# Side-chain swaps in a minibinder against ChpT

The target was a protein from Pseudomonadota containing the C-terminal domain of the histidine phosphotransferase ChpT. Its site combined a helical face, partly nonpolar and bordered by lysines, with neighbouring loops.

Target sequence: MNTTKIAQMLCSRLCHDLITPIGAINTSFELFDESDQEDRLQLLELAKQSAEKAIRKLIFYRAAFGYSTDSHFSTFNQAKKLIQDFLMINKIELSWEEENQVDQTSCISPQFPHYAQILANLSFICAEIAPSGGQLTIEVTQEDFQAIHLKLTGKLVPLRPIILNALKSHLPEDEASPHTIQAIYTRMLCEKLAVNLEISQQERVALDFILKGSI

Starting binder, 93 residues: DDDDDDDKINLVEFLEFFADYADHRYIRFDDGDFYRDVLREVFDGDDDDDGLVDLDEILDFFRDNDYFDFGDDDDQSDVLEDRFNQYLRRRRR

In silico complex, binder last:
Amino acid sequence: MNTTKIAQMLCSRLCHDLITPIGAINTSFELFDESDQEDRLQLLELAKQSAEKAIRKLIFYRAAFGYSTDSHFSTFNQAKKLIQDFLMINKIELSWEEENQVDQTSCISPQFPHYAQILANLSFICAEIAPSGGQLTIEVTQEDFQAIHLKLTGKLVPLRPIILNALKSHLPEDEASPHTIQAIYTRMLCEKLAVNLEISQQERVALDFILKGSI
Amino acid sequence: DDDDDDDKINLVEFLEFFADYADHRYIRFDDGDFYRDVLREVFDGDDDDDGLVDLDEILDFFRDNDYFDFGDDDDQSDVLEDRFNQYLRRRRR
């Protein structure tokens, strides 16, 4: 797939996802003058919550889809907070502990921002399949990010076959759409970093992602 | 004495519920102002015309209009039911 088509589809997906909270804000104000005082208070609270949600989504998408990974994922605490704040929208609890630190002030691997971007994009997929919330555990199981395990648990919907195919390079490029482009982009990030992505799903209770570097 | 309307919601409550339910979902977008169109169609199609809708009316509306990609219908119905019941619990607090 050419880069222009990828950019167009990512832009379309980003606009679609931001229209949801903005549409709620706009509709809240359209109903405001026709509503009694109790409903007006409810509409203002909805508009406030929708604006806060839109800001969290914008910050997350800028990092997850953006070109400036170093500025958004430069430290463990930065990356964890960004993913955690996004997952809180869907009440998904993040458990991700920092690897052993050498001297508390050292930078982690120069590759870390790139791995963190992949983790953010996988977390996005986790949010889509855990609509009632859940728990996401991220564990680095081999040094220097050579193996990373993400485990999502909760009341899950199945990962859709078209998304699974997009993650595994099985989807023909001419069948890409704004619906699938984020999964395709996640695969491309993995390919660029020479990381293999293994996916295992236990029906409706657990989803496992295993990232393995080229050893 | 009378059947209460604990399991029904009005237009403003539906907007609040729908904004939360639609989050992180890819909506099959056909045309127009989606939020306004959904609100009007759900409440204009209300059979008893009392300005309130229940879970069954909401489910029927979404199935009949195909606004969401219901890949596995049982899963999508369960999710919508769970989110609706969560909304009702939050309202009662």

All structures and binding outcomes here were computed, and none was measured. Each trial made swaps in the template, meaning the best binder so far.

## Trial 1: L15Q, L39F

L15Q with L39F yielded a binder predicted to grip less firmly than the template. In the binder's first helix, L15 had rested against target T27 and L46. Glutamine kept both and added hydrogen bonds to target A24 and S28, while F39 leaned on target T27. The new bonds may not have repaid the cost of burying an amide.

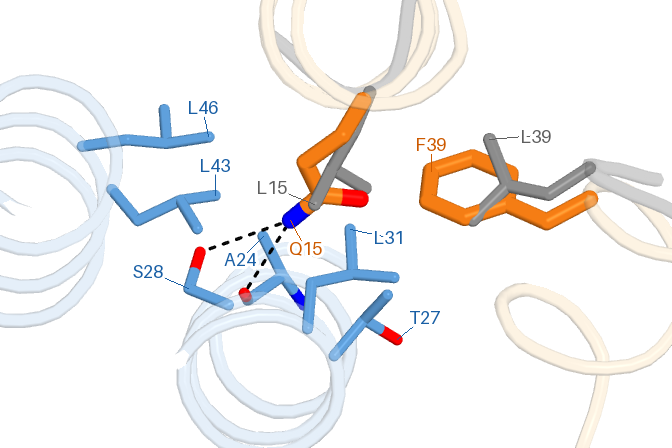
L15Q and L39F near target T27, S28 and L46, with old side chains gray, new ones orange and target residues blue. The close-ups each come from a single predicted structure, whose polar contacts are dashed; some don't hold up in repeat predictions, and the text doesn't count them.

## Trial 2: L11K, H24R, F29I

With L11K, H24R and F29I, predicted binding appeared enhanced. K11 loosened contact with target L31, and R24 gave up histidine's hydrogen bond to target N90, lying against N90 and K91 instead. In the adjoining loop, I29 found target I19 and T20, and binder R25 bonded to the target's E128 backbone. The new nonpolar contact may have helped, though no swap was isolated. All three entered the template.

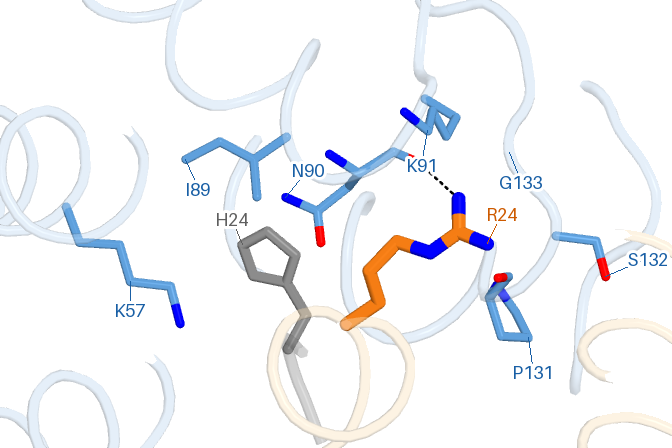
H24R near target I89, N90 and K91.

## Trial 3: L15R, E16A, Y35G

For this binder, L15R, E16A and Y35G together hindered modelled binding. R15 added hydrogen bonds to target G23 and T27, but A16 lost the one to target Q42. In the second helix, Y35 had covered target T20, G23, A24 and T27. Glycine left that patch bare, a likely cost.

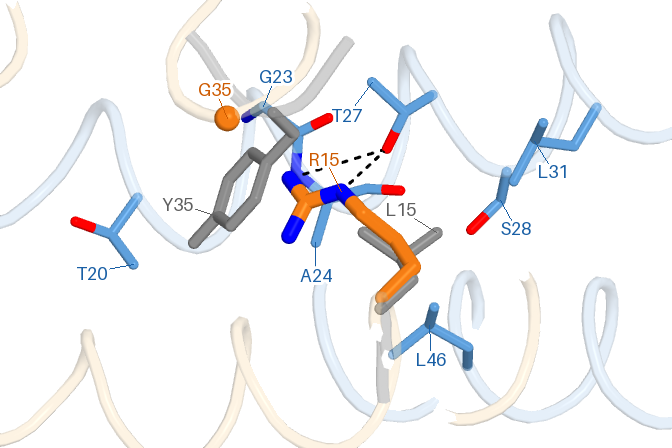
L15R and Y35G near target T20, G23, A24 and T27.

## Trial 4: N10Y, E16P, R24Y

N10Y, E16P and R24Y seemed to hurt predicted binding severely. The complex could not be modelled reliably, so the new contacts were unknown. Proline lacks a backbone NH and may have disrupted the first helix, where E16 had met target Q42 and L46.

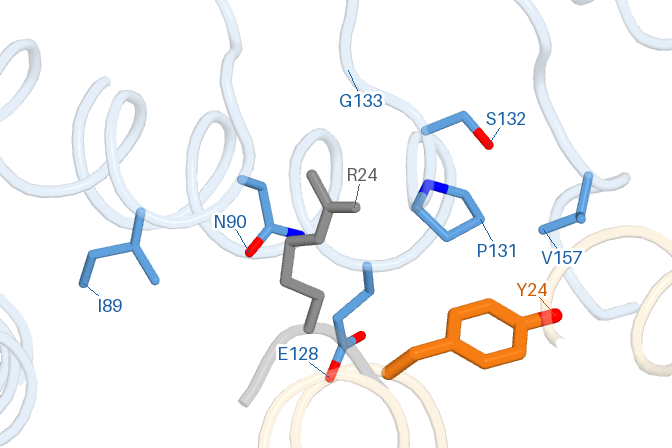
R24Y near target I89, N90 and P131.

## Trial 5: L15Y, Y26N, D31Q

The L15Y, Y26N, D31Q variant was judged far worse than the template in predicted binding. Y15 spread across more target surface, from A24 to L46, possibly crowding it. Loop residue Y26 had nestled against target R13, H16 and H179; asparagine kept only H16 and bonded to target E128. Q31 lost a faint contact with target I19.

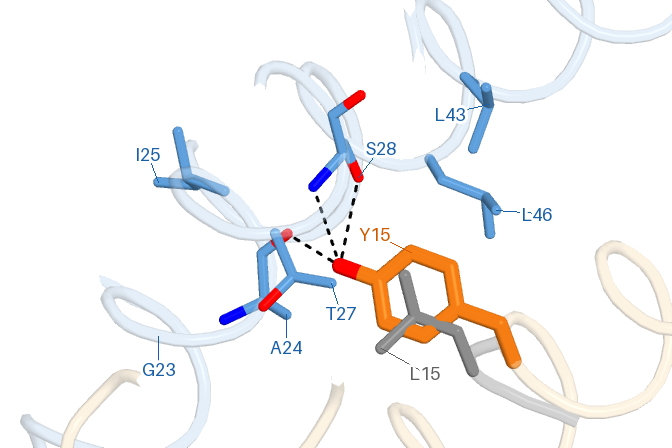
L15Y near target A24, T27, S28 and L46.

## Trial 6: E16M, R36Y, F70W

E16M, R36Y and F70W gave a weaker predicted grip. M16 stayed against target Q42 and L46 without the hydrogen bond. Y36 traded a salt bridge with target E30 for contact with L31, and loop residue W70 largely withdrew from target R160 and H179. Lost polar pairings may have mattered.

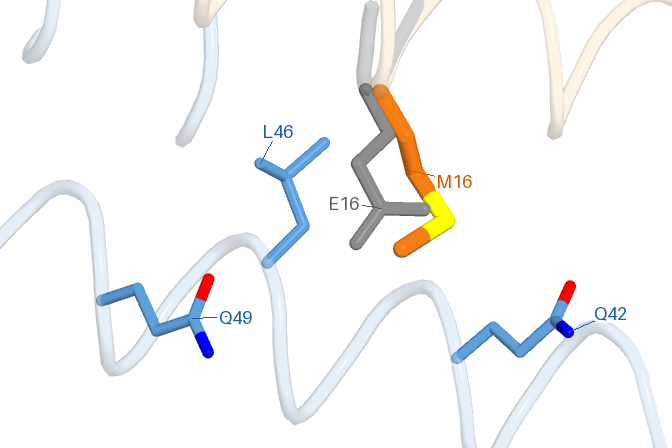
E16M near target Q42 and L46.

## Trial 7: R40M, F43I

In the presence of R40M and F43I, modelled binding appeared diminished. Neither second-helix position had lasting contact with the target, before or after. Binder R25 lost target E128 and P131, suggesting an indirect shift, but the contacts left the cause unclear.

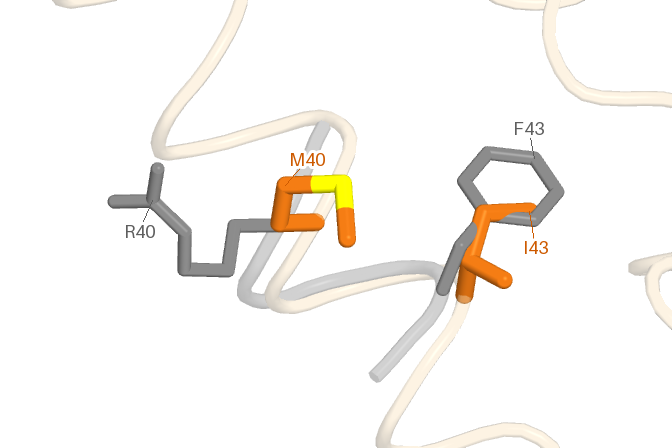
R40M and F43I, with no target residue close enough to draw.

## Trial 8: V12K, D23F, Y26Q

V12K, D23F and Y26Q greatly hindered predicted binding. K12 gained a salt bridge with target D39, while F23 gave up those with target K53 and K57. Q26 left the tyrosine's site for target F124 and E128, and binder I27 lost its backbone bond to target H16. The loop had apparently slipped.

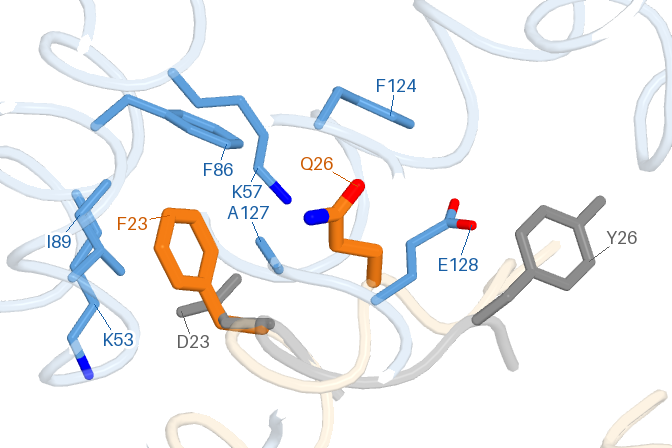
D23F and Y26Q near target K53, K57, F124 and E128.

## Trial 9: Y26L, F43L

Y26L with F43L seemed to hurt computed binding. L26 moved from target R13, H16 and H179 to E128, and binder I27 again lost its bond to H16. L43 stayed clear of the target. Leucine probably could not replace a flat ring among arginine and histidines, though F43L may have contributed.

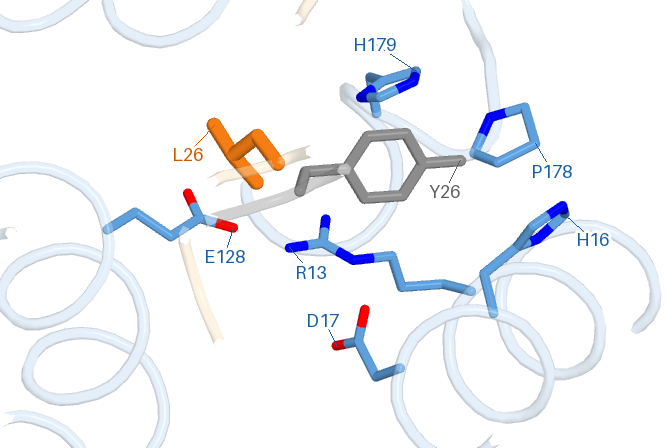
Y26L near target R13, H16, E128 and H179.

## Trial 10: E13Q, D23N, Q86S

The E13Q, D23N, Q86S variant was judged about equivalent in predicted binding, and the template stood. N23 replaced salt bridges to target K53 and K57 with contact at K53 and a hydrogen bond to K57, so a neutral acceptor apparently sufficed. Positions 13 and 86 remained peripheral.

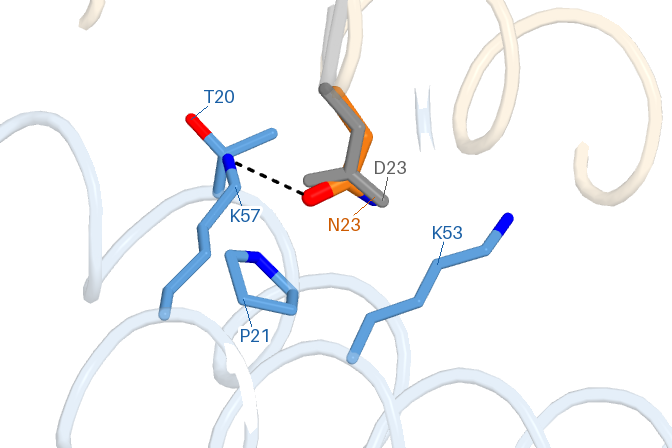
D23N near target P21, K53 and K57.

## Trial 11: L15M, D20E

L15M with D20E yielded a binder expected to hold less firmly. M15 kept leucine's contacts and added target A24. The longer E20 switched its salt bridge from target K53 to K91. Both swaps preserved chemical character, suggesting that shape or reach mattered.

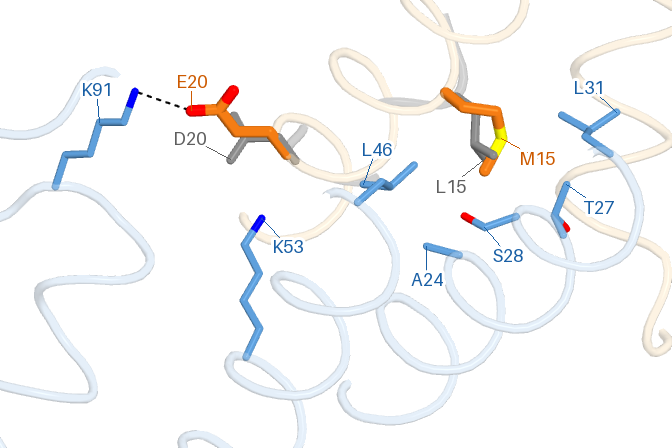
L15M and D20E near target T27, L46, K53 and K91.

## Trial 12: E16Q, F70W, Q86A

With E16Q, F70W and Q86A, predicted binding appeared unaffected, and none was kept. Q16 retained target L46 without the bond to Q42. W70 stayed against target R160 and H179, and A86 shed only a marginal contact. This made R36Y a stronger suspect in trial 6, without proving it responsible.

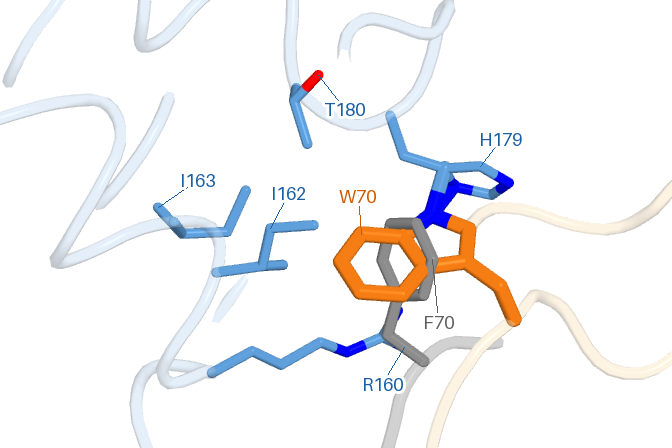
F70W near target R160 and H179.

## Trial 13: D23S, Y26H, R83K

D23S, Y26H and R83K hindered modelled binding. The short S23 lost both lysine salt bridges. H26 bonded to target R13 and E128 but left H16 and H179, so this smaller ring did not reproduce tyrosine's fit. K83 lost arginine's bond to the target's P131 backbone.

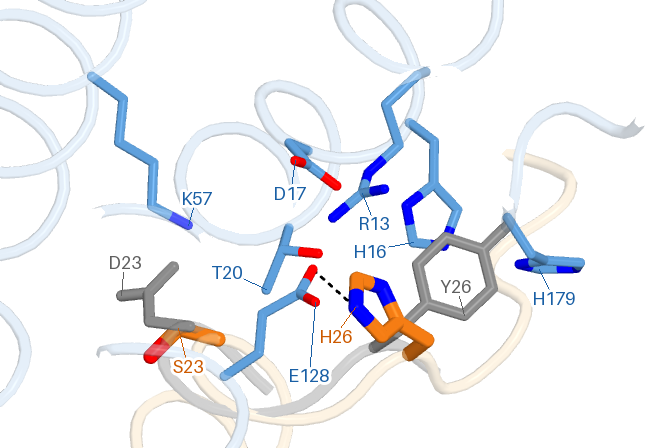
Y26H and D23S near target R13, K57 and E128.

## Trial 14: R83E, Q86E

R83E with Q86E seemed to help predicted binding, and both joined the template. These fourth-helix glutamates only grazed target P131 and K91. Binder R25 took over the P131 backbone bond from R83, D23 gained a backbone bond to target K57, and I27 replaced I29 against target T20. Added negative charge may have suited the area around K91, although neither glutamate formed a salt bridge.

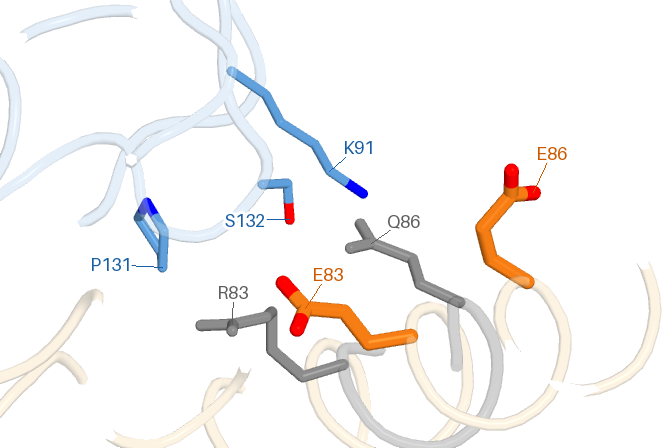
R83E and Q86E near target K91, P131 and S132.

## Trial 15: R25K, Y35P, E86K

The R25K, Y35P, E86K variant was judged worse in computed binding. K25 preserved the bond to target P131. P35 touched only target G23, losing tyrosine's broad cover and its bond to the T20 backbone. K86 reversed a charge near target K91, another possible cost.

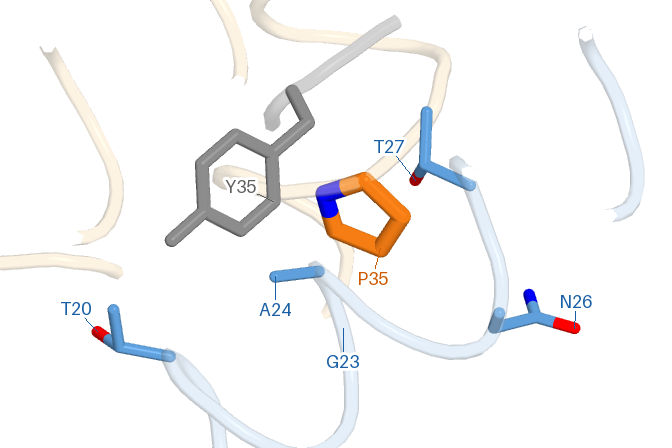
Y35P near target T20, G23, A24 and T27.

## Trial 16: A22L, R28D

A22L with R28D loosened the predicted grip. L22 pressed against target T20, apparently displacing binder I27, while D28 came just within reach of target H16. Farther away, binder D69 lost its bonds to target R160 and H179, which may have outweighed the added nonpolar contact.

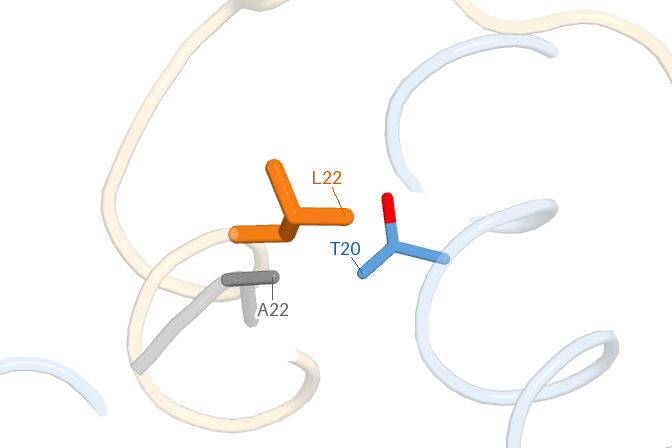
A22L beside target T20.

## The final design

The best design came from trial 14. It carried L11K, H24R, F29I, R83E and Q86E, and was predicted to bind better than the start, with a confidently modelled interface.

Final sequence: DDDDDDDKINKVEFLEFFADYADRRYIRIDDGDFYRDVLREVFDGDDDDDGLVDLDEILDFFRDNDYFDFGDDDDQSDVLEDEFNEYLRRRRR

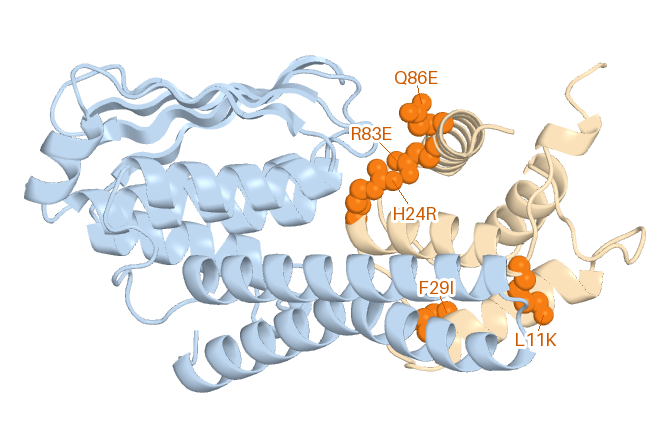
The final complex, with the target pale blue, the binder pale orange and the changed side chains as orange spheres.

## What the predictions favored

Swaps always came in groups, so these preferences were inferences. On the target's helical face, the predictions favored compact nonpolar side chains: binder V12 against target L43, and L15 against target T27 and L46. Every replacement of L15 added contacts, yet appeared in a design predicted to be weaker.

Tyrosine was favored at binder position 26, among target R13, H16 and H179, and at position 35, across target T20 to T27. Binder D20 and D23 suited target K53 and K57, with asparagine tolerated at 23. Binder R36, D69 and D75 paired with target E30, R160 and R204, and the best design had acids at 83 and 86.

The predictions argued against proline in the contacting helices, smaller replacements for either tyrosine, and assuming that positions away from the target, such as binder F43, were free to change.